Nanobody variants against a Methanobacterium PH domain-containing protein

The target is a PH domain-containing protein from an uncultured Methanobacterium species.

Target sequence: MEKENLNKTDEIRKKEIANGIFRAYNVNNRLKNSTLTFQENSLLAVTDAHVLSKKREENNIPYSSIRSFKVHEQGLGKVVEIKTAAKNYKFHLFNTKAFVEFLNKKIK

Starting nanobody sequence, numbered sequentially rather than by an antibody scheme: EVQLVESGGGQVETGGSLRLSCQASGSTSSIFFMAWFRQRPGKEREFVATIDSYDGSTTYGSSVKGRFTISRDNAKSTVYLQMNSLKPEDTAVYYCYAFTEYRDSWGQGTQVTVSS

The two are predicted to dock like this:
Amino acid sequence: MEKENLNKTDEIRKKEIANGIFRAYNVNNRLKNSTLTFQENSLLAVTDAHVLSKKREENNIPYSSIRSFKVHEQGLGKVVEIKTAAKNYKFHLFNTKAFVEFLNKKIK
Amino acid sequence: EVQLVESGGGQVETGGSLRLSCQASGSTSSIFFMAWFRQRPGKEREFVATIDSYDGSTTYGSSVKGRFTISRDNAKSTVYLQMNSLKPEDTAVYYCYAFTEYRDSWGQGTQVTVSS
């Protein structure tokens, strides 16, 4: 049987995903852990500069700047690629279905 | 939650080899990547190597590239660090790390001592 603490962690994760908050990492730099948050007009990516550092990088990705996106299934998880005029982003996520549902609602 | 247990540390002479193991247990399907870090005497903890759960890609710190090899056995939820051509400056406590969907996990560390 799973411990009660594991069930609480799963509940927290489900609530975060329901509110548009996803843990990920940037495939272009494997040491940079990210949190992706759907905001009113942009996707906010807050990325640690290094797993051992408290310095953070913030990238605001306006929905209006997104040219396309797609999901690549590979290995044990899935990568969402987001193409913008300025930069292409690749994030490894586990719950890509929910992520794509949020993203589709925002880019029209 | 993921728990990590390192093993395989010890003493070895300069030029020798050692293989570290890190066994993961618990919610191991939630791991994004596993990594090795080390803390040399009087130094901050530093990056050694990573292996990605997505495509198995590896990355190495510049001081160990060409001498150390990280590998994974998915069936055993175990990551290895093969350390060759060891130098006294490789003396450190080596830590296993996992970045997961829930939270980061660190092992307790295993001592590696390289003598002259």
């Amino acid at each position: 049987m799973e411990k009660e603490n594991l069930n609480k962690t799963d509940e927290i994760r489900k609530k975060e995903i329901a509110n548009g908050i996803f843990r990920a990492y940037n495939v272009n730099n494997r040491l940079k852990n990210s949190t992706l948050t759907f905001q009113e007009n942009s996707l906010l990516a807050v990325t640690d500069a290094h797993v051992l550092s408290k310095k953070r990088e913030e990238n605001n990705i306006p929905y209006s700047s997104i040219r396309s996106f797609k999901v690549h299934e590979q290995g044990l998880g899935k990568v969402v690629e987001i193409k913008t005029a300025a930069k292409n982003y690749k994030f490894h996520l586990f719950n890509t279905k929910a992520f794509v549902e949020f993203l589709n609602k925002k880019i029209k | 939650e993921v728990q990590l247990v390192e093993s395989g540390g010890g003493q070895v002479e300069t030029g020798g080899s050692l293989r570290l193991s890190c066994q993961a247990s618990g919610s191991t399907s939630s791991i994004f990547f596993m990594a090795w870090f080390r803390q040399r005497p009087g130094k901050e903890r530093e990056f050694v190597a990573t292996i990605d759960s997505y495509d198995g890609s590896t990355t190495y710190g510049s001081s160990v590239k060409g001498r150390f090899t990280i590998s994974r056995d998915n069936a055993k939820s175990t990551v290895y660090l093969q350390m060759n051509s060891l130098k006294p400056e490789d003396t450190a406590v080596y830590y296993c790390y996992a970045f997961t969907e829930y939270r980061d996990s660190w092992g307790q560390g295993t001592q590696v001592t390289v003598s002259s």

All structures and outcomes here are computed predictions, and none has been confirmed by experiment.

The first variant makes the changes D52A in CDR2 and Y97D and T100W in CDR3, and it underperforms the starting nanobody in silico. Neither molecule settles into a reliable position on the target, so there are no contacts to explain the difference. The starting sequence remains the reference, the design each new variant is built on and compared with.

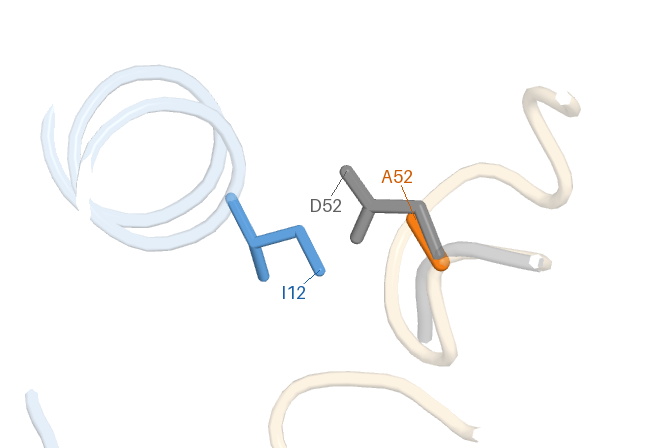
D52A near target I12, with the old binder laid onto the new pose; in close-ups the old side chain is gray, the new one orange and target residues blue. These views use one predicted model apiece and draw its polar contacts as dashes; only those that persist from model to model count as bonds in the text.

With F33I in CDR1, S53E in CDR2 and F99N in CDR3, the nanobody is less likely to bind, by the model. Two aromatic rings are removed and a negative charge is added, but placement is uncertain both before and after, which leaves the cause open. The reference is unchanged.

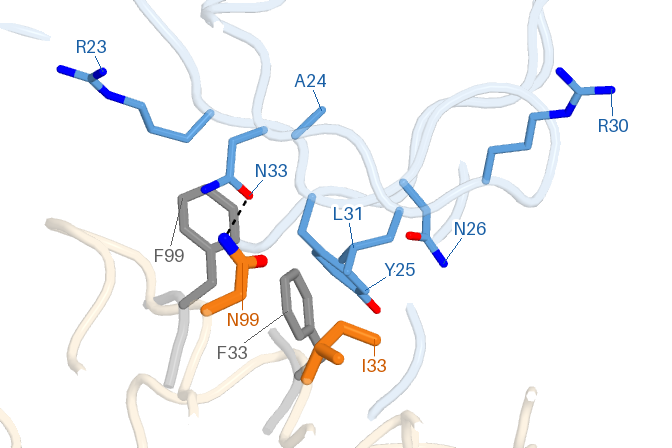
F99N and F33I, with target residues R23 to N26, R30, L31 and N33.

D55N in CDR2 paired with F99L in CDR3 outperforms the reference in silico. A well-defined complex now emerges, with binder N55 against target Q74 and binder L99 against target N33. Removing a negative charge may suit this largely basic face of the target, or leucine may fit more easily than a rigid ring; the two effects cannot be separated. This variant becomes the reference.

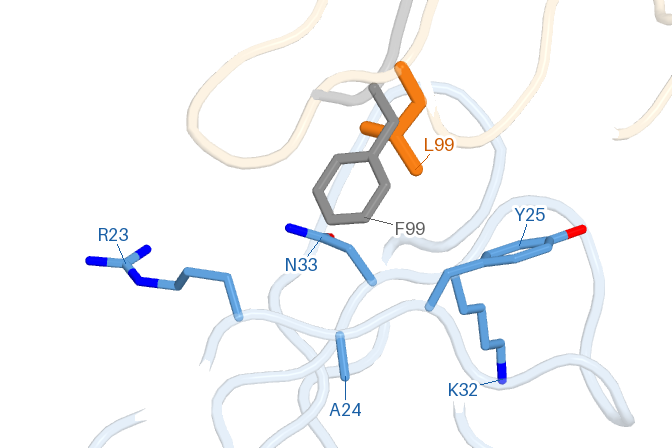
F99L, with target residues R23, A24, Y25, K32 and N33.

Adding D52L, T100D and D104R gives a design that the model finds more likely to bind. Binder D52 had a hydrogen bond to target Y25 and a salt bridge with target R30, and the leucine gives up both while still resting against Y25. Position 100 has no lasting contact in either form, whereas the new R104 grazes target N33, D48 and H50, which the aspartate did not. A nonpolar partner for the tyrosine ring and a positive charge near D48 are both plausible sources of the gain. All three changes carry forward.

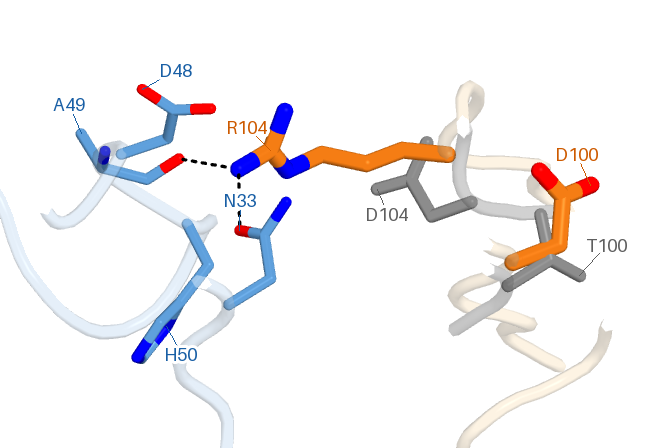
D104R and T100D, with target residues N33, D48, A49 and H50.

The combination Y54F, T59Y and R104G underperforms by a wide margin in silico. Binder Y54 had a hydrogen bond to target Q74 and a backbone hydrogen bond with target L76. Phenylalanine, which lacks the hydroxyl, makes neither, lying against target V79 and H92 as before and now also V27. Binder Y59 meets target R30 as the threonine did, but G104 no longer reaches the target. Binder T50 also parts from target L31, and binder Y102 from target R13, suggesting a loosening across the interface. None of these changes is kept.

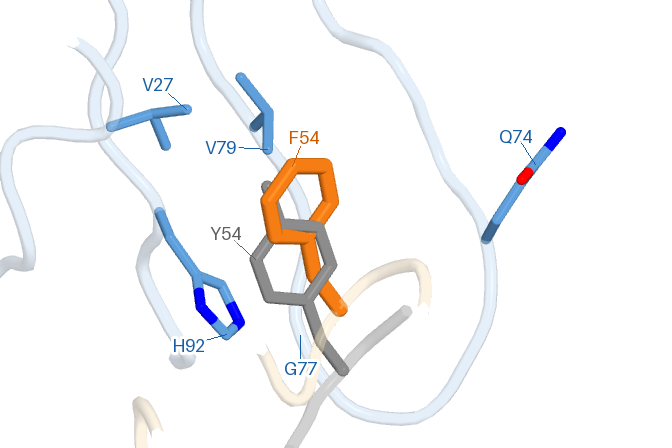
Y54F, with target residues V27, Q74, G77, V79 and H92.

S29T and S30N in CDR1, together with L99F, make the nanobody much less likely to bind, by the model. Binder position 29 loses its light touch on target F94, while N30 sits more firmly against F94 and no longer brushes target R13. Binder F99 meets target N33 just as leucine did. These small shifts do not explain so large a drop, although the restored phenylalanine was also present in the poorly placed starting design. The reference stays.

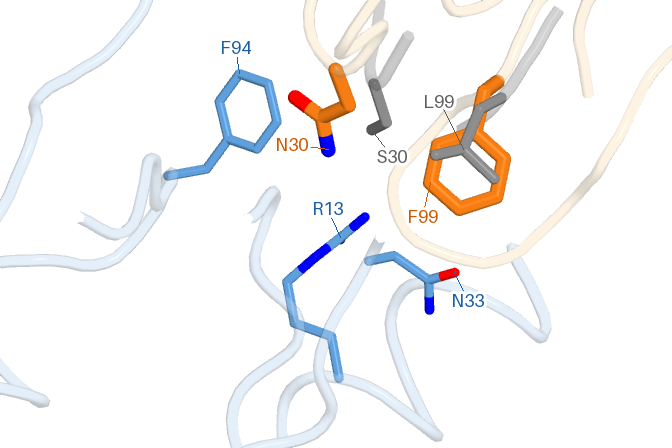
L99F and S30N, with target residues R13, N33 and F94.

A variant with S27Q, F32M and F33W, all in CDR1, heavily underperforms in silico. In the reference, binder F32 nestles among target A24, Y25, H92 and F94, binder F33 lies against target Y25 and L31, and binder S27 only skims target L6. The variant has no dependable placement. A flexible methionine and a larger indole may fit this aromatic patch less well than two phenyl rings, and the changes are dropped.

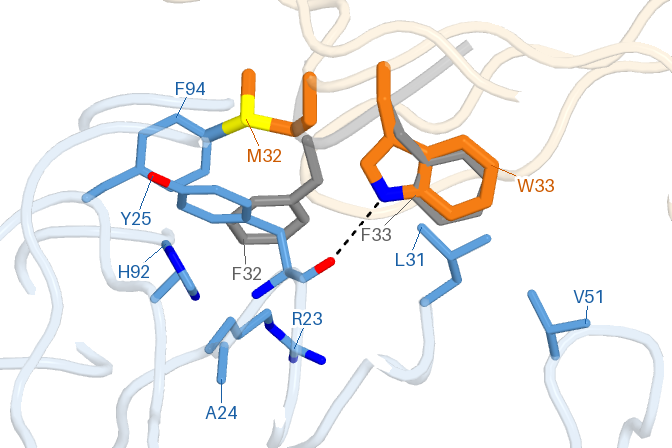
F32M and F33W, with target residues R23, A24, Y25, L31, V51, H92 and F94.

By the model, Y97H with R104G is far less likely to bind. Binder Y97 has no consistent target contact in the reference, and R104 has only light ones with target N33, D48 and H50, yet the predicted complex becomes unreliable. R104G has now appeared in two much weaker predictions, hinting that the arginine matters more than its contacts suggest, though neither tests it alone. The reference keeps both residues.

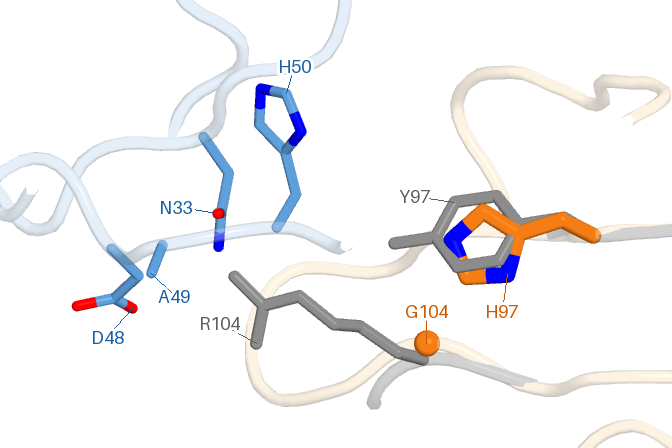
R104G and Y97H laid onto the earlier design's pose, with target residues N33, D48, A49 and H50.

S29N, L52V and R103K, one change in each CDR, together underperform sharply in silico. Binder S29 and R103 were at the fringe, just reaching target F94 and T9 respectively, while binder L52 leaned on target Y25. The model can no longer place the nanobody with confidence. Valine is shorter and branches closer to the backbone, so it may fall short of the tyrosine, but that is an inference from the old contacts. The variant is set aside.

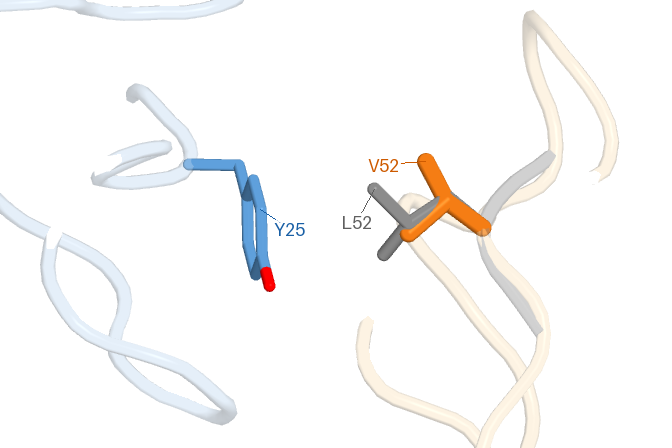
L52V laid onto the earlier design's pose, with target Y25.

With S30T, F33A and Y97I, binding is much less likely, by the model. No clear binding mode remains. Alanine removes the ring that binder F33 laid against target Y25 and L31, the most obvious loss, since binder S30 only brushed target R13 and F94 and Y97 had no regular partner. Isoleucine at 97 could also disturb the base of CDR3. The reference is retained.

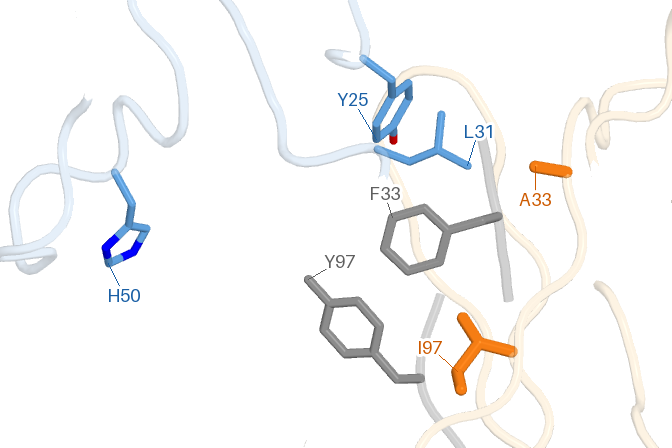
F33A and Y97I, with target residues Y25, L31 and H50.

I31W, F32W and L52Y introduce three large aromatic side chains, and the variant underperforms badly in silico. Binder I31 sat at the edge of target F94, F32 among target A24, Y25, H92 and F94, and L52 against target Y25. The enlarged nanobody finds no trustworthy position. Crowding around Y25 and F94 is a reasonable guess, and none of the three goes forward.

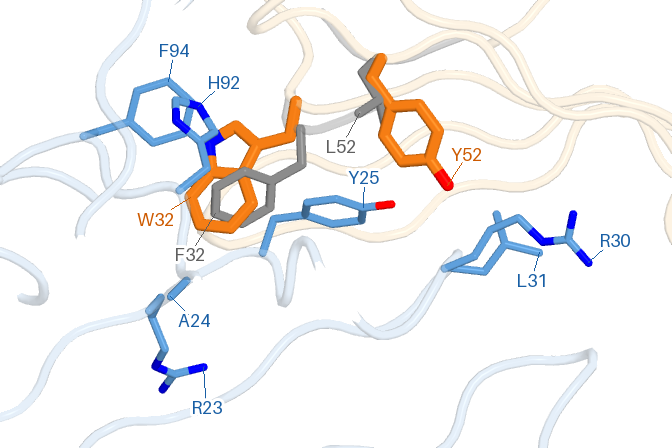
F32W and L52Y laid onto the earlier design's pose, with target residues R23, A24, Y25, R30, L31, H92 and F94.

T28I, L99R and D100T, which restores the original threonine, outperform the reference by a wide margin in silico. Binder R99 keeps the leucine's contact with target N33 and adds a salt bridge with target D48, as its long chain can pass one residue and bring a positive charge to the other. Binder T100 gains a backbone hydrogen bond to N33 that D100 lacked, while position 28 stays off the target. Nearby, binder F32 picks up target R23, and binder Y102 gains target I12 but loses a hydrogen bond to target E16. A better charge match between CDR3 and D48 probably contributes, though no change is isolated. This is the new reference.

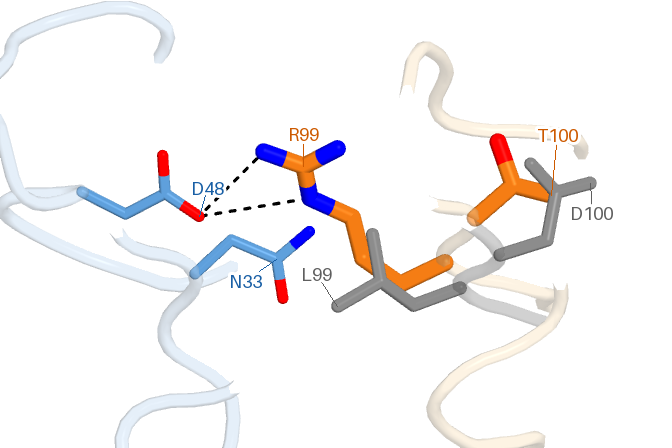
L99R and D100T, with target residues N33 and D48.

The model rates a variant with S27L, S30E and R99Y as far less likely to bind. Binder S27 had grazed target N5, L6 and T9, and S30 target R13 and F94. The variant's position is too uncertain to show new contacts, but tyrosine cannot replace the salt bridge from binder R99 to target D48, and glutamate puts a larger, charged group into the fringe of the site. The reference stands.

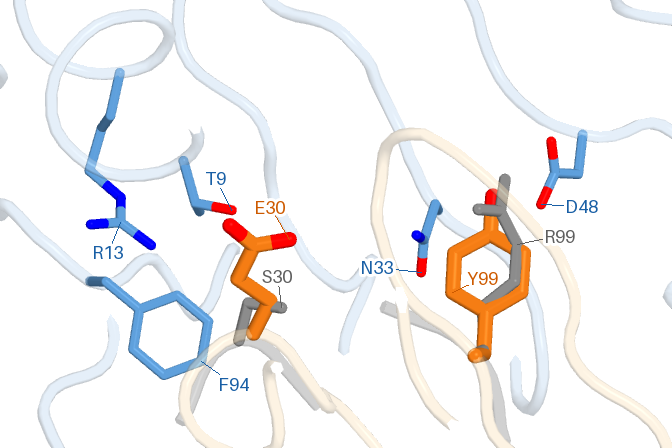
R99Y and S30E laid onto the earlier design's pose, with target residues T9, R13, N33, D48 and F94.

Y54L, T100S and Y102S strongly underperform in silico. In the reference, binder Y54 lies among target Q74, G77, V79 and H92, with its backbone bonded to target L76. Binder T100 holds the backbone hydrogen bond to target N33, and Y102 covers target I12 and R23. Shrinking all three leaves no well-defined complex, plausibly because aromatic surface is lost from two separate parts of the interface. The changes are discarded.

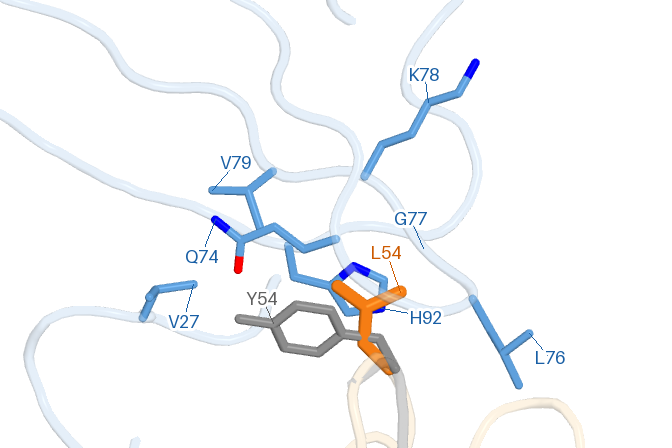
Y54L laid onto the earlier design's pose, with target residues V27, Q74, L76 to V79 and H92.

G26V, N55S and R99N leave the nanobody less likely to bind, by the model. Binder N99 hydrogen bonds to target N33 but loses the salt bridge with D48. Position 26 stays clear of the target, and binder S55 still skims target Q74 but not G75. Binder R104 loses a hydrogen bond to the backbone of target S53 and ends up near the like-charged target R56. Binder Y102 regains its bond to target E16, while binder F32 and Y54 slip from target R23 and G77 respectively. The neutral amide seems an incomplete substitute for arginine, and the reference is kept.

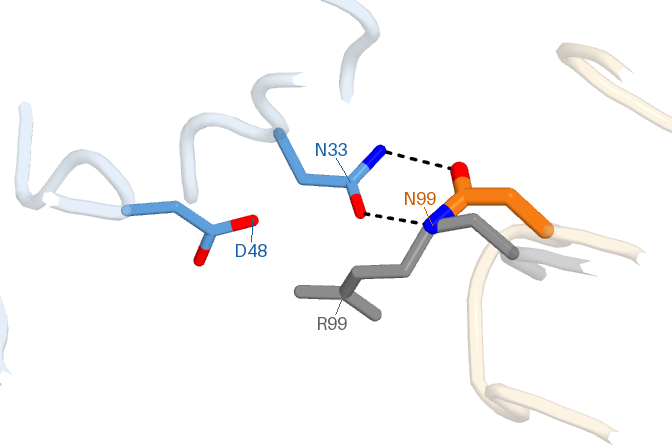
R99N, with target residues N33 and D48.

Combining S29L with R104Y produces a variant that greatly underperforms in silico. Binder L29 brushes target F94 just as serine did. Binder R104, however, formed a salt bridge with target D48 and a hydrogen bond to the backbone of target S53, and tyrosine makes no lasting contact in its place. Binder Y54 shifts toward target V27, losing G77 and the backbone bond with L76, and new contacts between binder Y102 and target E16 do not compensate. Losing the arginine is the likelier cause, and neither change is adopted.

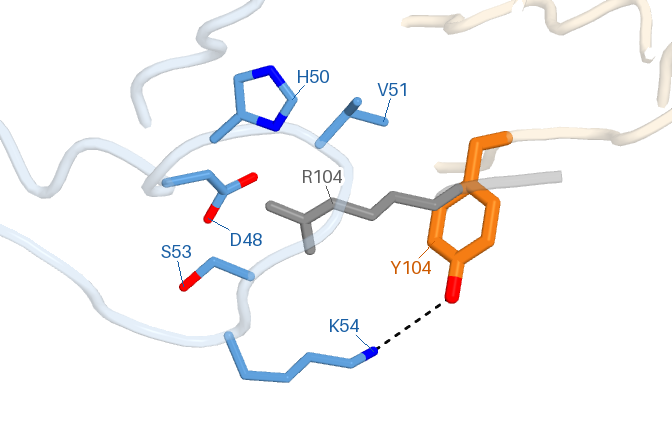
R104Y, with target residues D48, H50, V51, S53 and K54.

Y54L returns alongside T100Q, and the pair is much less likely to bind, by the model. Binder Y102 is intact this time, yet the nanobody again has no reliable placement. Leucine may cover target Q74, G77, V79 and H92 less well than the flat tyrosine ring. The bond from binder T100 to target N33 involves the backbone, but a longer glutamine could still disturb it. The reference does not change.

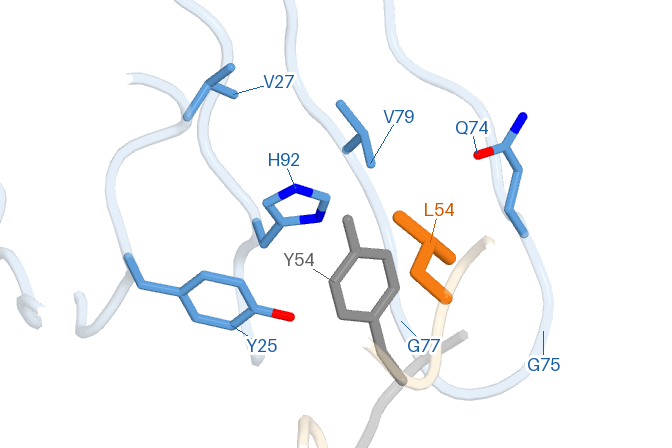
Y54L, with target residues Y25, V27, Q74, G75, G77, V79 and H92.

F32I, F33S and E101A together underperform the reference by a large margin in silico. Binder F32 now spans target R23, A24, Y25, N33, H92 and F94, and binder F33 adjoins target Y25 and L31. Binder E101 forms a salt bridge with target R13 and rests against R23 and F94. Stripping both rings and the charge probably removes much of the interface's center, and the model cannot settle on a complex. All three original residues stay.

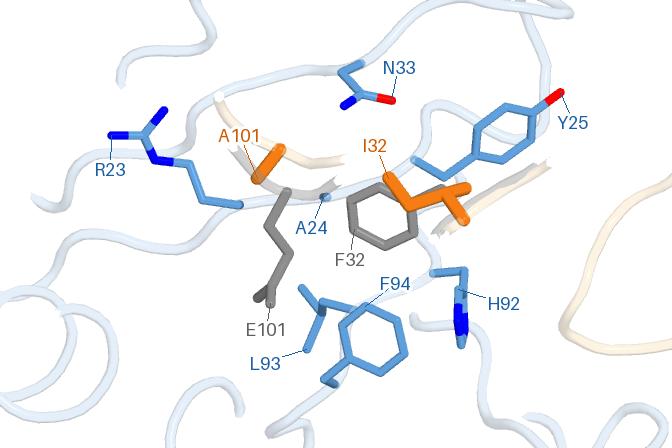
F32I and E101A laid onto the earlier design's pose, with target residues R23, A24, Y25, N33, H92, L93 and F94.

With T50L, Y54F and N55F in CDR2, the model finds binding far less likely. Binder T50 had sat against target L31, Y54 beside the target stretch from Q74 to V79, and N55 lightly against target Q74 and G75. No convincing arrangement survives. Extra bulk at 50 and 55 may crowd these sites, and Y54F again accompanies a large drop, though never as a lone change. The reference is unchanged.

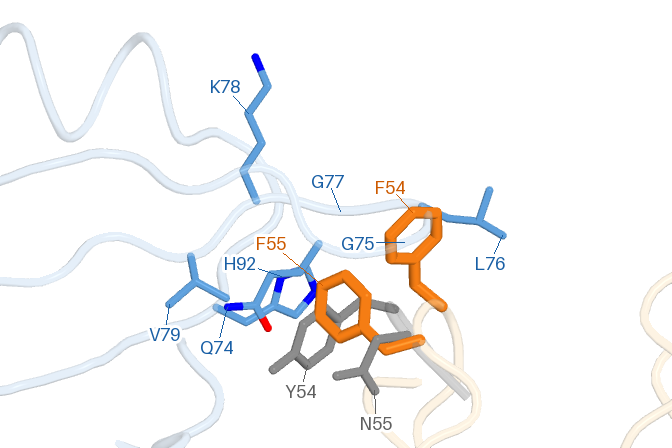
Y54F and N55F laid onto the earlier design's pose, with target residues Q74 to V79 and H92.

The best design overall is the reference established by T28I, L99R and D100T. It differs from the start by T28I, D52L, D55N, F99R and D104R, has a confidently predicted interface, and far outperforms the starting nanobody in silico.

Final sequence: EVQLVESGGGQVETGGSLRLSCQASGSISSIFFMAWFRQRPGKEREFVATILSYNGSTTYGSSVKGRFTISRDNAKSTVYLQMNSLKPEDTAVYYCYARTEYRRSWGQGTQVTVSS

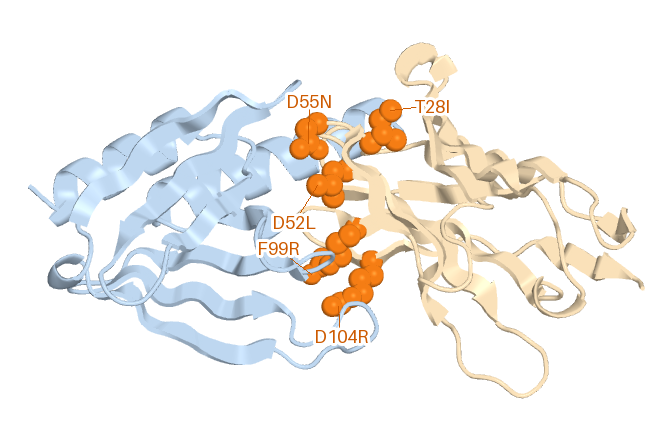
The whole final complex, with the target pale blue, the binder pale orange and side chains that differ from the start as orange spheres.

The predictions favor a binder that combines aromatic packing with well-placed charges, bearing in mind that every variant changed several residues at once. At the center, they favor phenylalanines at binder 32 and 33 against target Y25, L31, H92 and F94, flanked by leucine at 52 on Y25 and tyrosine at 54 between the Q74 loop and H92. Neutral asparagine at 55 sits at the edge. Binder F47 and T50 against target L31, T59 against target R30, and F37, Y97 and W106 around target V51 and L52 complete the predicted surface.

In CDR3, the model favors arginines at binder 99 and 104 facing target D48, threonine at 100 beside target N33, glutamate at 101 facing target R13, and tyrosine at 102 over target I12 and R23. The predictions argue against removing either arginine, replacing Y54, making the side chains at binder 32, 33 or 52 larger or smaller, and adding bulk at 27 or 29 to 31 in CDR1.